Target, R-phycoerythrin subunit beta (cpeB): MTVSKSNQILSNDRDLENISNKNIEDIKEFINTANSRLDAIDSITNNSHAIAADAVTAMICENQDSVNTKISLDTTNKMSVCLRDGEIILRIVSYLLISDDESVLSKNCLKDLKNTYLALGVPLKNAIRVFELMRDATISDLKSTVNSMKGEKEFLSDLISNTEFQFERIINLLR

Starting nanobody (VHH), numbered sequentially along the chain: QLQLVESGGGLVQPGGSLRLSCEASGFTFSSYRMGWYRQAPGKQRELVAFISTGGSTNYADSVKGRFTISRDNAKNTVYLQMNSLRPEDTAIYYCATYLWEGYTLFDYWGKGTPVTVSS

Every structure and every effect on binding described here was computed by a predictive model, not measured.

## Step 1: R33A+L99T

R33A+L99T was predicted to leave binding as poor as in the starting design. The changes removed a long, charged side chain from the binder's CDR1 and put a small polar one in CDR3. Neither design could be placed reliably on the target, so there were no contacts to compare, and the starting design remained the parent.

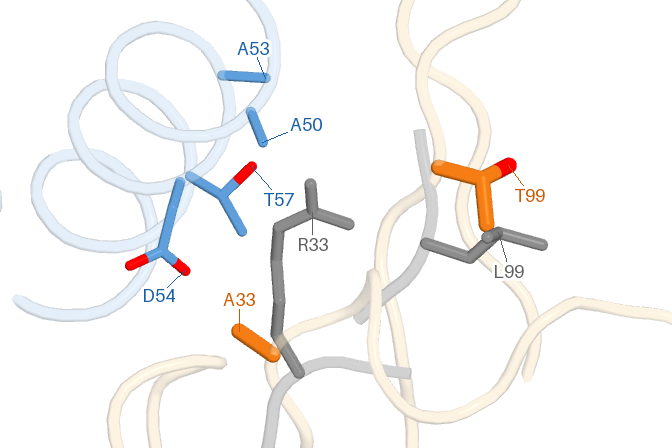
R33A+L99T, with old side chains in gray, new ones in orange, and target Ala50, Ala53, Asp54 and Thr57 in blue. Here and below, any dashes link polar atoms that lie close in one sampled model; the text follows the consensus of the predictions, so the two can differ.

## Step 2: R33S+L99T

With R33S+L99T, the nanobody was again expected to be no stronger a binder. Serine offered a hydroxyl at binder position 33, but no dependable binding mode emerged, and the parent was kept.

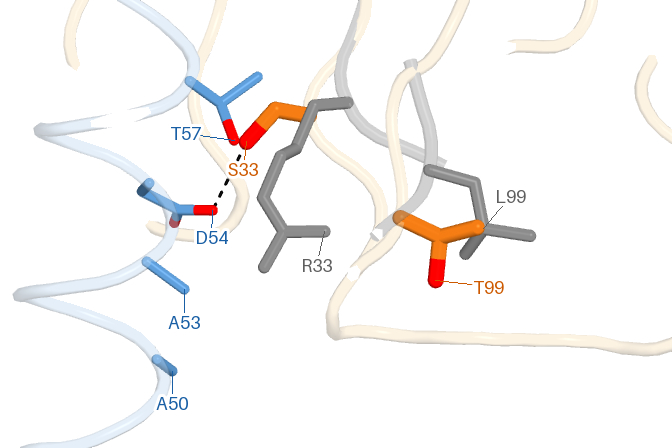
R33S+L99T beside target Ala50, Ala53, Asp54 and Thr57.

## Step 3: R33S+G35A

R33S+G35A was predicted to stabilize the complex and became the parent. The nanobody now took up a defined position, with its Ser33 grazing target Asp54 and Thr57, while Ala35, also in CDR1, made no lasting contact. Ser33 had not helped alongside L99T, so shortening Arg33 was not sufficient in every background. Ala35 may have acted on the binder's own packing, but the contacts did not show this.

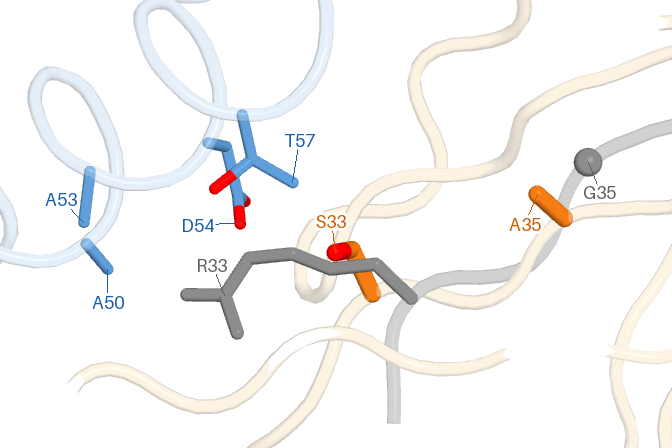
R33S+G35A with target Ala50, Ala53, Asp54 and Thr57.

## Step 4: W100I+Y103S

The CDR3 pair W100I+Y103S was expected to give a weaker binder and was dropped. In the parent, Trp100 lay against target Val56 and Leu83 and hydrogen-bonded to Thr57, while binder Tyr103 covered target Ser80 and Leu83. With both rings gone, the nanobody's placement became uncertain again. Broad aromatic surfaces probably anchored the loop on these target helices, though the two losses could not be separated.

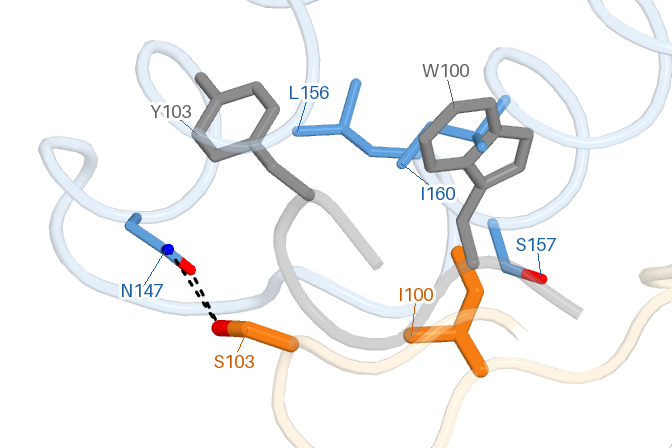
W100I+Y103S, with the old binder laid onto the new pose, near target Asn147, Leu156, Ser157 and Ile160.

## Step 5: S33T+A35G+L99I

A stronger binder was expected from S33T+A35G+L99I, and all three changes were carried forward. Where binder Ser33 had only brushed the target, Thr33 hydrogen-bonded to target Asp54 through both backbone and side chain. Binder positions 35 and 99 had no steady contact before or after.

The nanobody also shifted. Its Tyr37 met target Thr69, its Phe50 met Glu62 and its Tyr98 bonded to Gln64, while its Leu47 and Ser52 lost their packing against target Cys61 and Asp54. Threonine's branched side chain may have held the hydroxyl toward the carboxylate, but its share of the gain was not isolated.

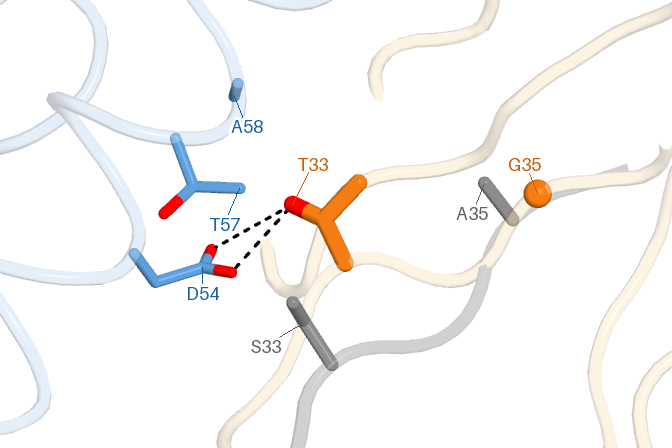
S33T+A35G next to target Asp54, Thr57 and Ala58.

## Step 6: Y98N

Y98N was predicted to destabilize the complex, so Tyr98 stayed. This CDR3 tyrosine had rested against target Cys61 and Ile71 and formed hydrogen bonds to Gln64 and the Thr69 backbone. Asparagine reached only target Thr57, and a new backbone hydrogen bond from binder Gly102 to target His49 did not compensate. The short amide apparently could not replace a ring that both filled space and carried a hydroxyl to the target's loop.

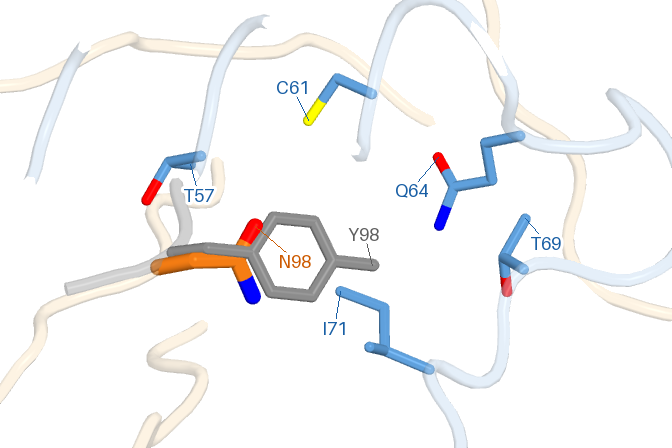
Y98N among target Thr57, Cys61, Gln64, Thr69 and Ile71.

## Step 7: S52T+I99T

S52T+I99T left the predicted stability about the same and was not adopted. In CDR2, Thr52 skimmed target Asp54 and Ala58 just as serine had, and binder position 99 still made no regular contact. Binder Trp100 picked up target Met79, without a clear benefit.

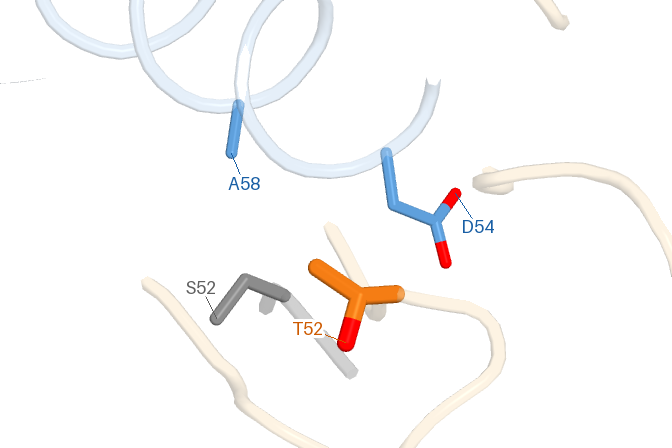
S52T beside target Asp54 and Ala58.

## Step 8: S30D+I99T

The S30D+I99T variant was expected to bind about as well as the parent, which was retained. Ser30 in CDR1 had not engaged the target, whereas Asp30 hydrogen-bonded to target His49 and lay against it and Ala50. Binder Ser31 and Thr33 also gained packing on target Ala53 and Thr57, respectively. Target Asp54 acquired a bond to binder Ser52 but lost its bond and packing with binder Thr53, so gains and losses may have cancelled.

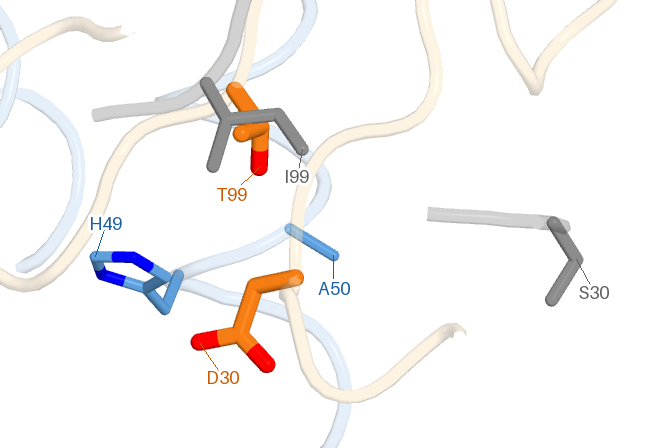
S30D+I99T, with the old binder laid onto the new pose, near target His49 and Ala50.

## Step 9: G35A+I99T

G35A+I99T was predicted to destabilize the complex and was set aside. Neither position contacted the target steadily, yet binder Thr33 lost its backbone bond to target Asp54, and binder Tyr37 lost its hold on target Gln64 and Thr69. The effect thus looked indirect. I99T had appeared in two neutral steps, which cast suspicion on Ala35, but alanine had been part of the gain in step 3, so any cost probably depended on its surroundings.

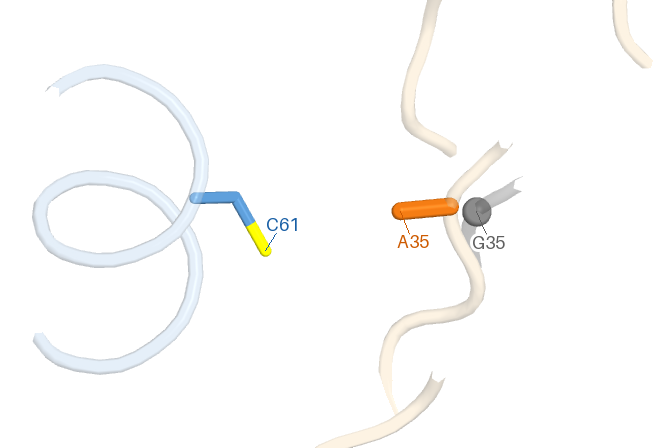
G35A with target Cys61.

## Step 10: F50W+I99T

F50W+I99T was expected to make a stronger binder, and it became the parent. Phe50 in CDR2 had contacted target Cys61 and Glu62. Trp50 kept both, extended to Ala58 and hydrogen-bonded to the Cys61 backbone. Binder Thr33, Leu47 and Trp100 gained contact with target Thr57, Ser66 and Met79, respectively, while binder Thr53 lost its packing against Asp54.

Thr99 stayed out of contact, making tryptophan the likelier contributor. Its indole offered the target helix a wider face and an NH donor that phenylalanine lacks.

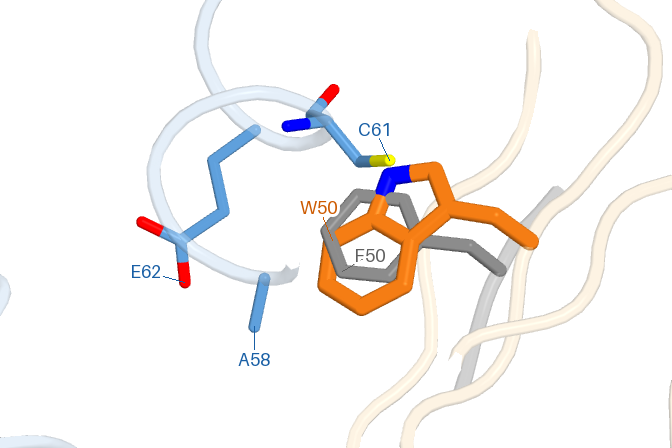
F50W against target Ala58, Cys61 and Glu62.

## Step 11: W50F+D107Q

W50F+D107Q was predicted to destabilize the complex severely and was discarded. Binder Phe50 still touched target Ala58 and Cys61 but lost Glu62 and the backbone hydrogen bond. In CDR3, Gln107 made glancing contact with target Thr69, where aspartate had made no steady contact. Binder Tyr98 gained target Thr57, but framework Tyr37 and Leu47 lost contacts with target Gln64 and Ser66. The result fitted an important role for Trp50, although removing the charge at position 107 may have added to the cost.

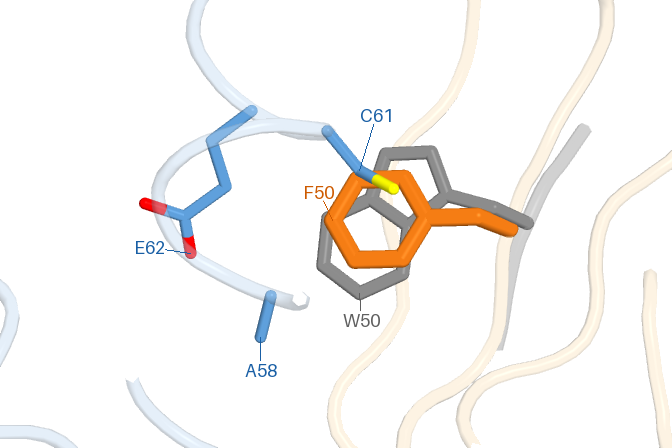
W50F beside target Ala58, Cys61 and Glu62.

## Step 12: W50F+Y98H

A much weaker binder was expected from W50F+Y98H, and the parent stood. Binder Phe50 again gave up target Glu62 and the bond to the Cys61 backbone. His98 touched only target Val67, in place of tyrosine's contacts with Cys61, Gln64, Thr69 and Ile71. Binder Tyr37 likewise moved from target Gln64 and Thr69 to Val67. Shrinking both aromatics around target Cys61 seemed to loosen the grip on the adjoining loop.

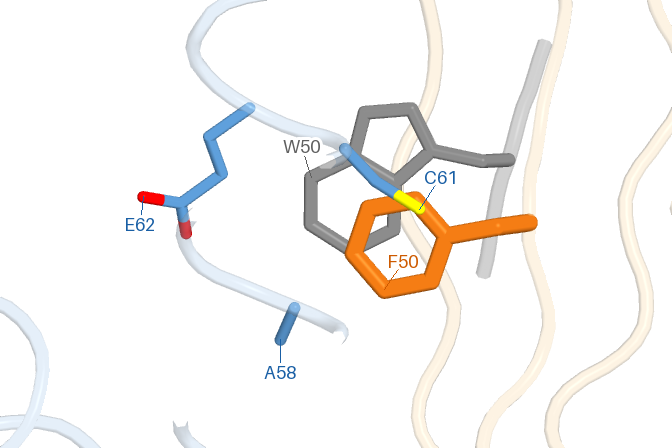
The W50F change with target Ala58, Cys61 and Glu62.

## Step 13: T53R

The single CDR2 change T53R was predicted to destabilize the complex and was not kept. Threonine's side chain had hydrogen-bonded to target Asp54. Arginine bonded to it through the backbone instead, lay along target Asp54 and Ala137, and formed a salt bridge with Asp141. Meanwhile binder Thr33 slid from target Thr57 to Ala58, binder Tyr37 traded Gln64 for Val67, and binder Gln44 bonded to Ser66. The new charge pair apparently did not repay the lost hydroxyl and the rearrangement.

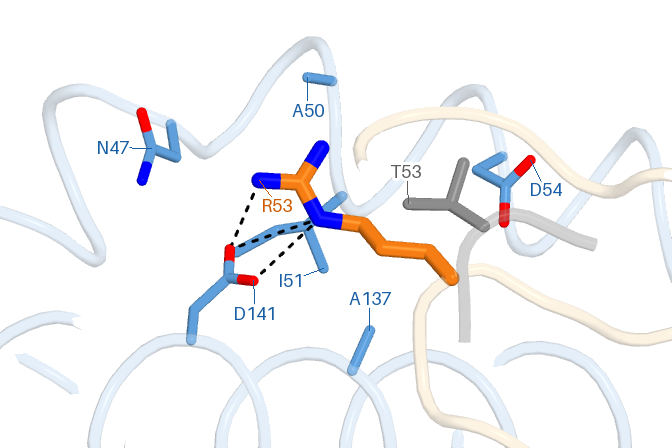
T53R among target Asn47, Ala50, Ile51, Asp54, Ala137 and Asp141.

## Step 14: W50F+T53H

W50F+T53H was expected to yield a weaker binder, leaving the parent in place. His53 contacted target Asp54, Ala137 and Asp141, with hydrogen bonds to both acids, but Phe50 lost target Ala58 and the Cys61 backbone bond. Binder Ser56 and Trp100 gained bonds to target Arg129 and the Ala53 backbone, while packing was lost at target Thr57, Gln64 and Met79. The predicted drop was smaller than in steps 11 and 12, but the differing partner changes left histidine's own effect unclear.

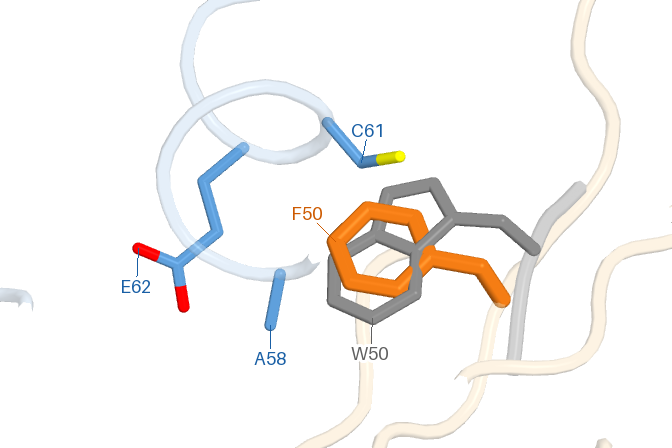
W50F near target Ala58, Cys61 and Glu62.

## Step 15: S52T+T97A

S52T+T97A was predicted to stabilize the complex, and both changes entered the parent. Thr52 now sat against target Asp54, which serine had only skimmed, while position 97 in CDR3 had no steady contact with either side chain. The nanobody shifted: its Arg45 met target Ser66 and Val67, and its Tyr37 bonded to the Cys61 backbone instead of Gln64 and left Thr69. The backbone pairing of binder Leu47 with target Ser66 was lost.

S52T had been part of a neutral pair in step 7. The gain may therefore have involved Ala97 reshaping the base of CDR3, or the Trp50 now present.

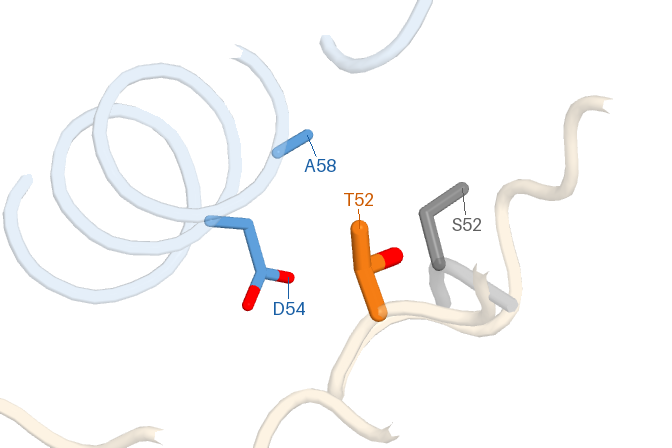
S52T with target Asp54 and Ala58.

## Step 16: G54R

G54R made no appreciable difference to predicted stability, and glycine was retained. The CDR2 arginine preserved the backbone bond to target Asp54, reached target Asn47 and Ala50, and formed a salt bridge with Asp141. Binder Tyr37 also gained packing on target Cys61, and binder Trp109 bonded to the Thr69 backbone. The cost of desolvating and ordering a flexible, charged side chain may have offset these additions.

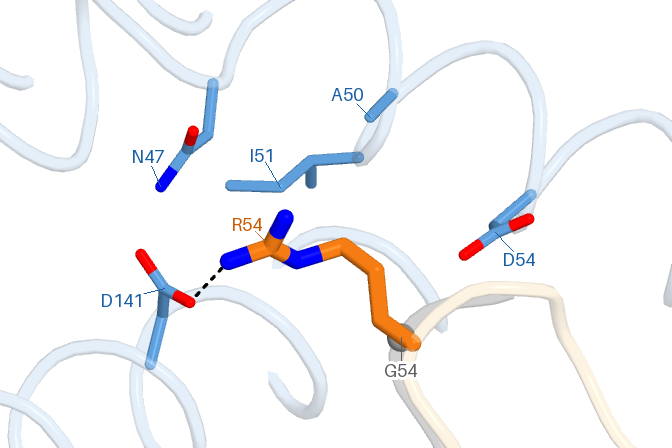
G54R among target Asn47, Ala50, Ile51, Asp54 and Asp141.

## Step 17: G35A+S56L+D107E

G35A+S56L+D107E was expected to give a slightly stronger binder and became the parent. Ala35 came into light contact with target Cys61. In CDR2, Leu56 lay against target Asp136 and Ala137, where serine had only grazed Ala137. Glu107 kept aspartate's packing on target Lys70 and Ile71 but exchanged a backbone bond to Lys70 for a bond to the Ile71 backbone.

Binder Leu47 gained target Cys61, while binder Leu105 and Trp109 lost Ile71 and Asn68. Leucine's larger surface and glutamate's longer reach were both plausible contributors, but no change was tested alone.

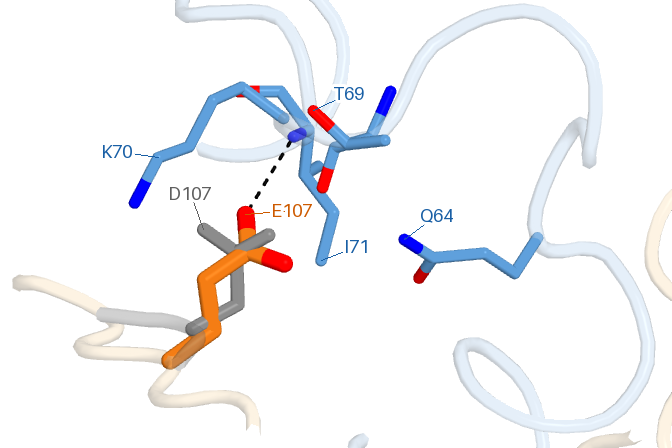
D107E beside target Gln64, Thr69, Lys70 and Ile71.

## Step 18: F27S+T104E+Y108H

F27S+T104E+Y108H was predicted neither to stabilize nor to destabilize the complex noticeably, and was not carried forward. Position 27 in CDR1 and positions 104 and 108 in CDR3 had no persistent target contact before or after, which probably explained the tolerance. Elsewhere, binder Tyr103 traded target Ser80 for Glu87 and binder Trp109 regained Asn68, while binder Leu56 and Trp100 lost target Ala137 and Thr76.

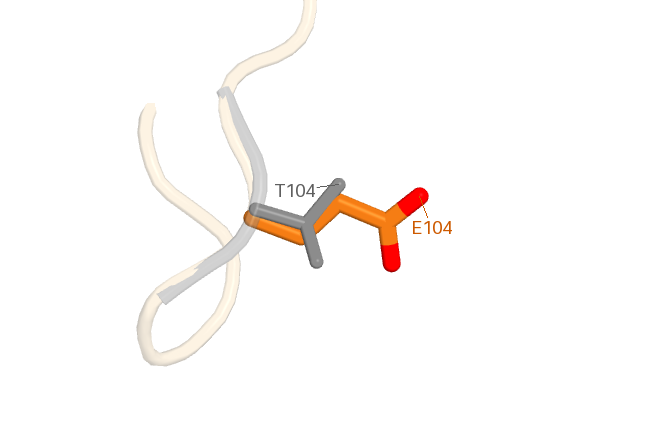
T104E, with no target residue close enough to be drawn.

## Final design

The best design came from step 17. It carried R33T+G35A+F50W+S52T+S56L+T97A+L99T+D107E, had a confidently predicted interface, and was expected to be a far stronger binder than the starting nanobody.

Final sequence: QLQLVESGGGLVQPGGSLRLSCEASGFTFSSYTMAWYRQAPGKQRELVAWITTGGLTNYADSVKGRFTISRDNAKNTVYLQMNSLRPEDTAIYYCAAYTWEGYTLFEYWGKGTPVTVSS

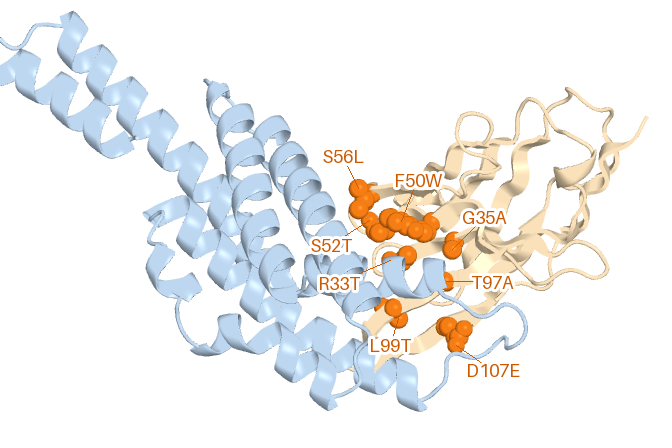
The whole final complex, with the target in pale blue, the binder in pale orange, and side chains that differ from the start as orange spheres.

## What the predictions favored

The predictions favored large aromatics against the target's helices. Binder Trp50 covered target Ala58, Cys61, Glu62 and Leu133 and finished with a hydrogen bond to Glu62, while binder Tyr37 and Tyr98 also gathered around Cys61. Binder Trp100 occupied a patch formed by target Ala53, Val56, Thr76, Met79, Ser80 and Leu83 and bonded to Thr57. Beside it, binder Tyr103 lay over target Ser80, Leu83 and Arg84 and bonded to Glu87.

Around target Asp54, small residues able to donate hydrogen bonds were favored: binder Thr33, Thr53 and the Gly54 backbone, with Thr52 packed alongside. At the edges, binder Leu56 against target Asp136 and Ala137, and binder Glu107 against target Lys70 and Ile71, had only the support of a slight, shared gain. Small residues suited binder positions 35, 97 and 99 in the final design, but their effects were never isolated.

The predictions argued against shrinking the aromatics, since every variant that reduced binder Trp50, Tyr98 or the Trp100 and Tyr103 pair was expected to bind more weakly. Reaching for target Asp141 with arginine was neutral at best. Extra contacts alone were a poor guide, and the favored designs kept the aromatic core and the small polar cluster at target Asp54 engaged together.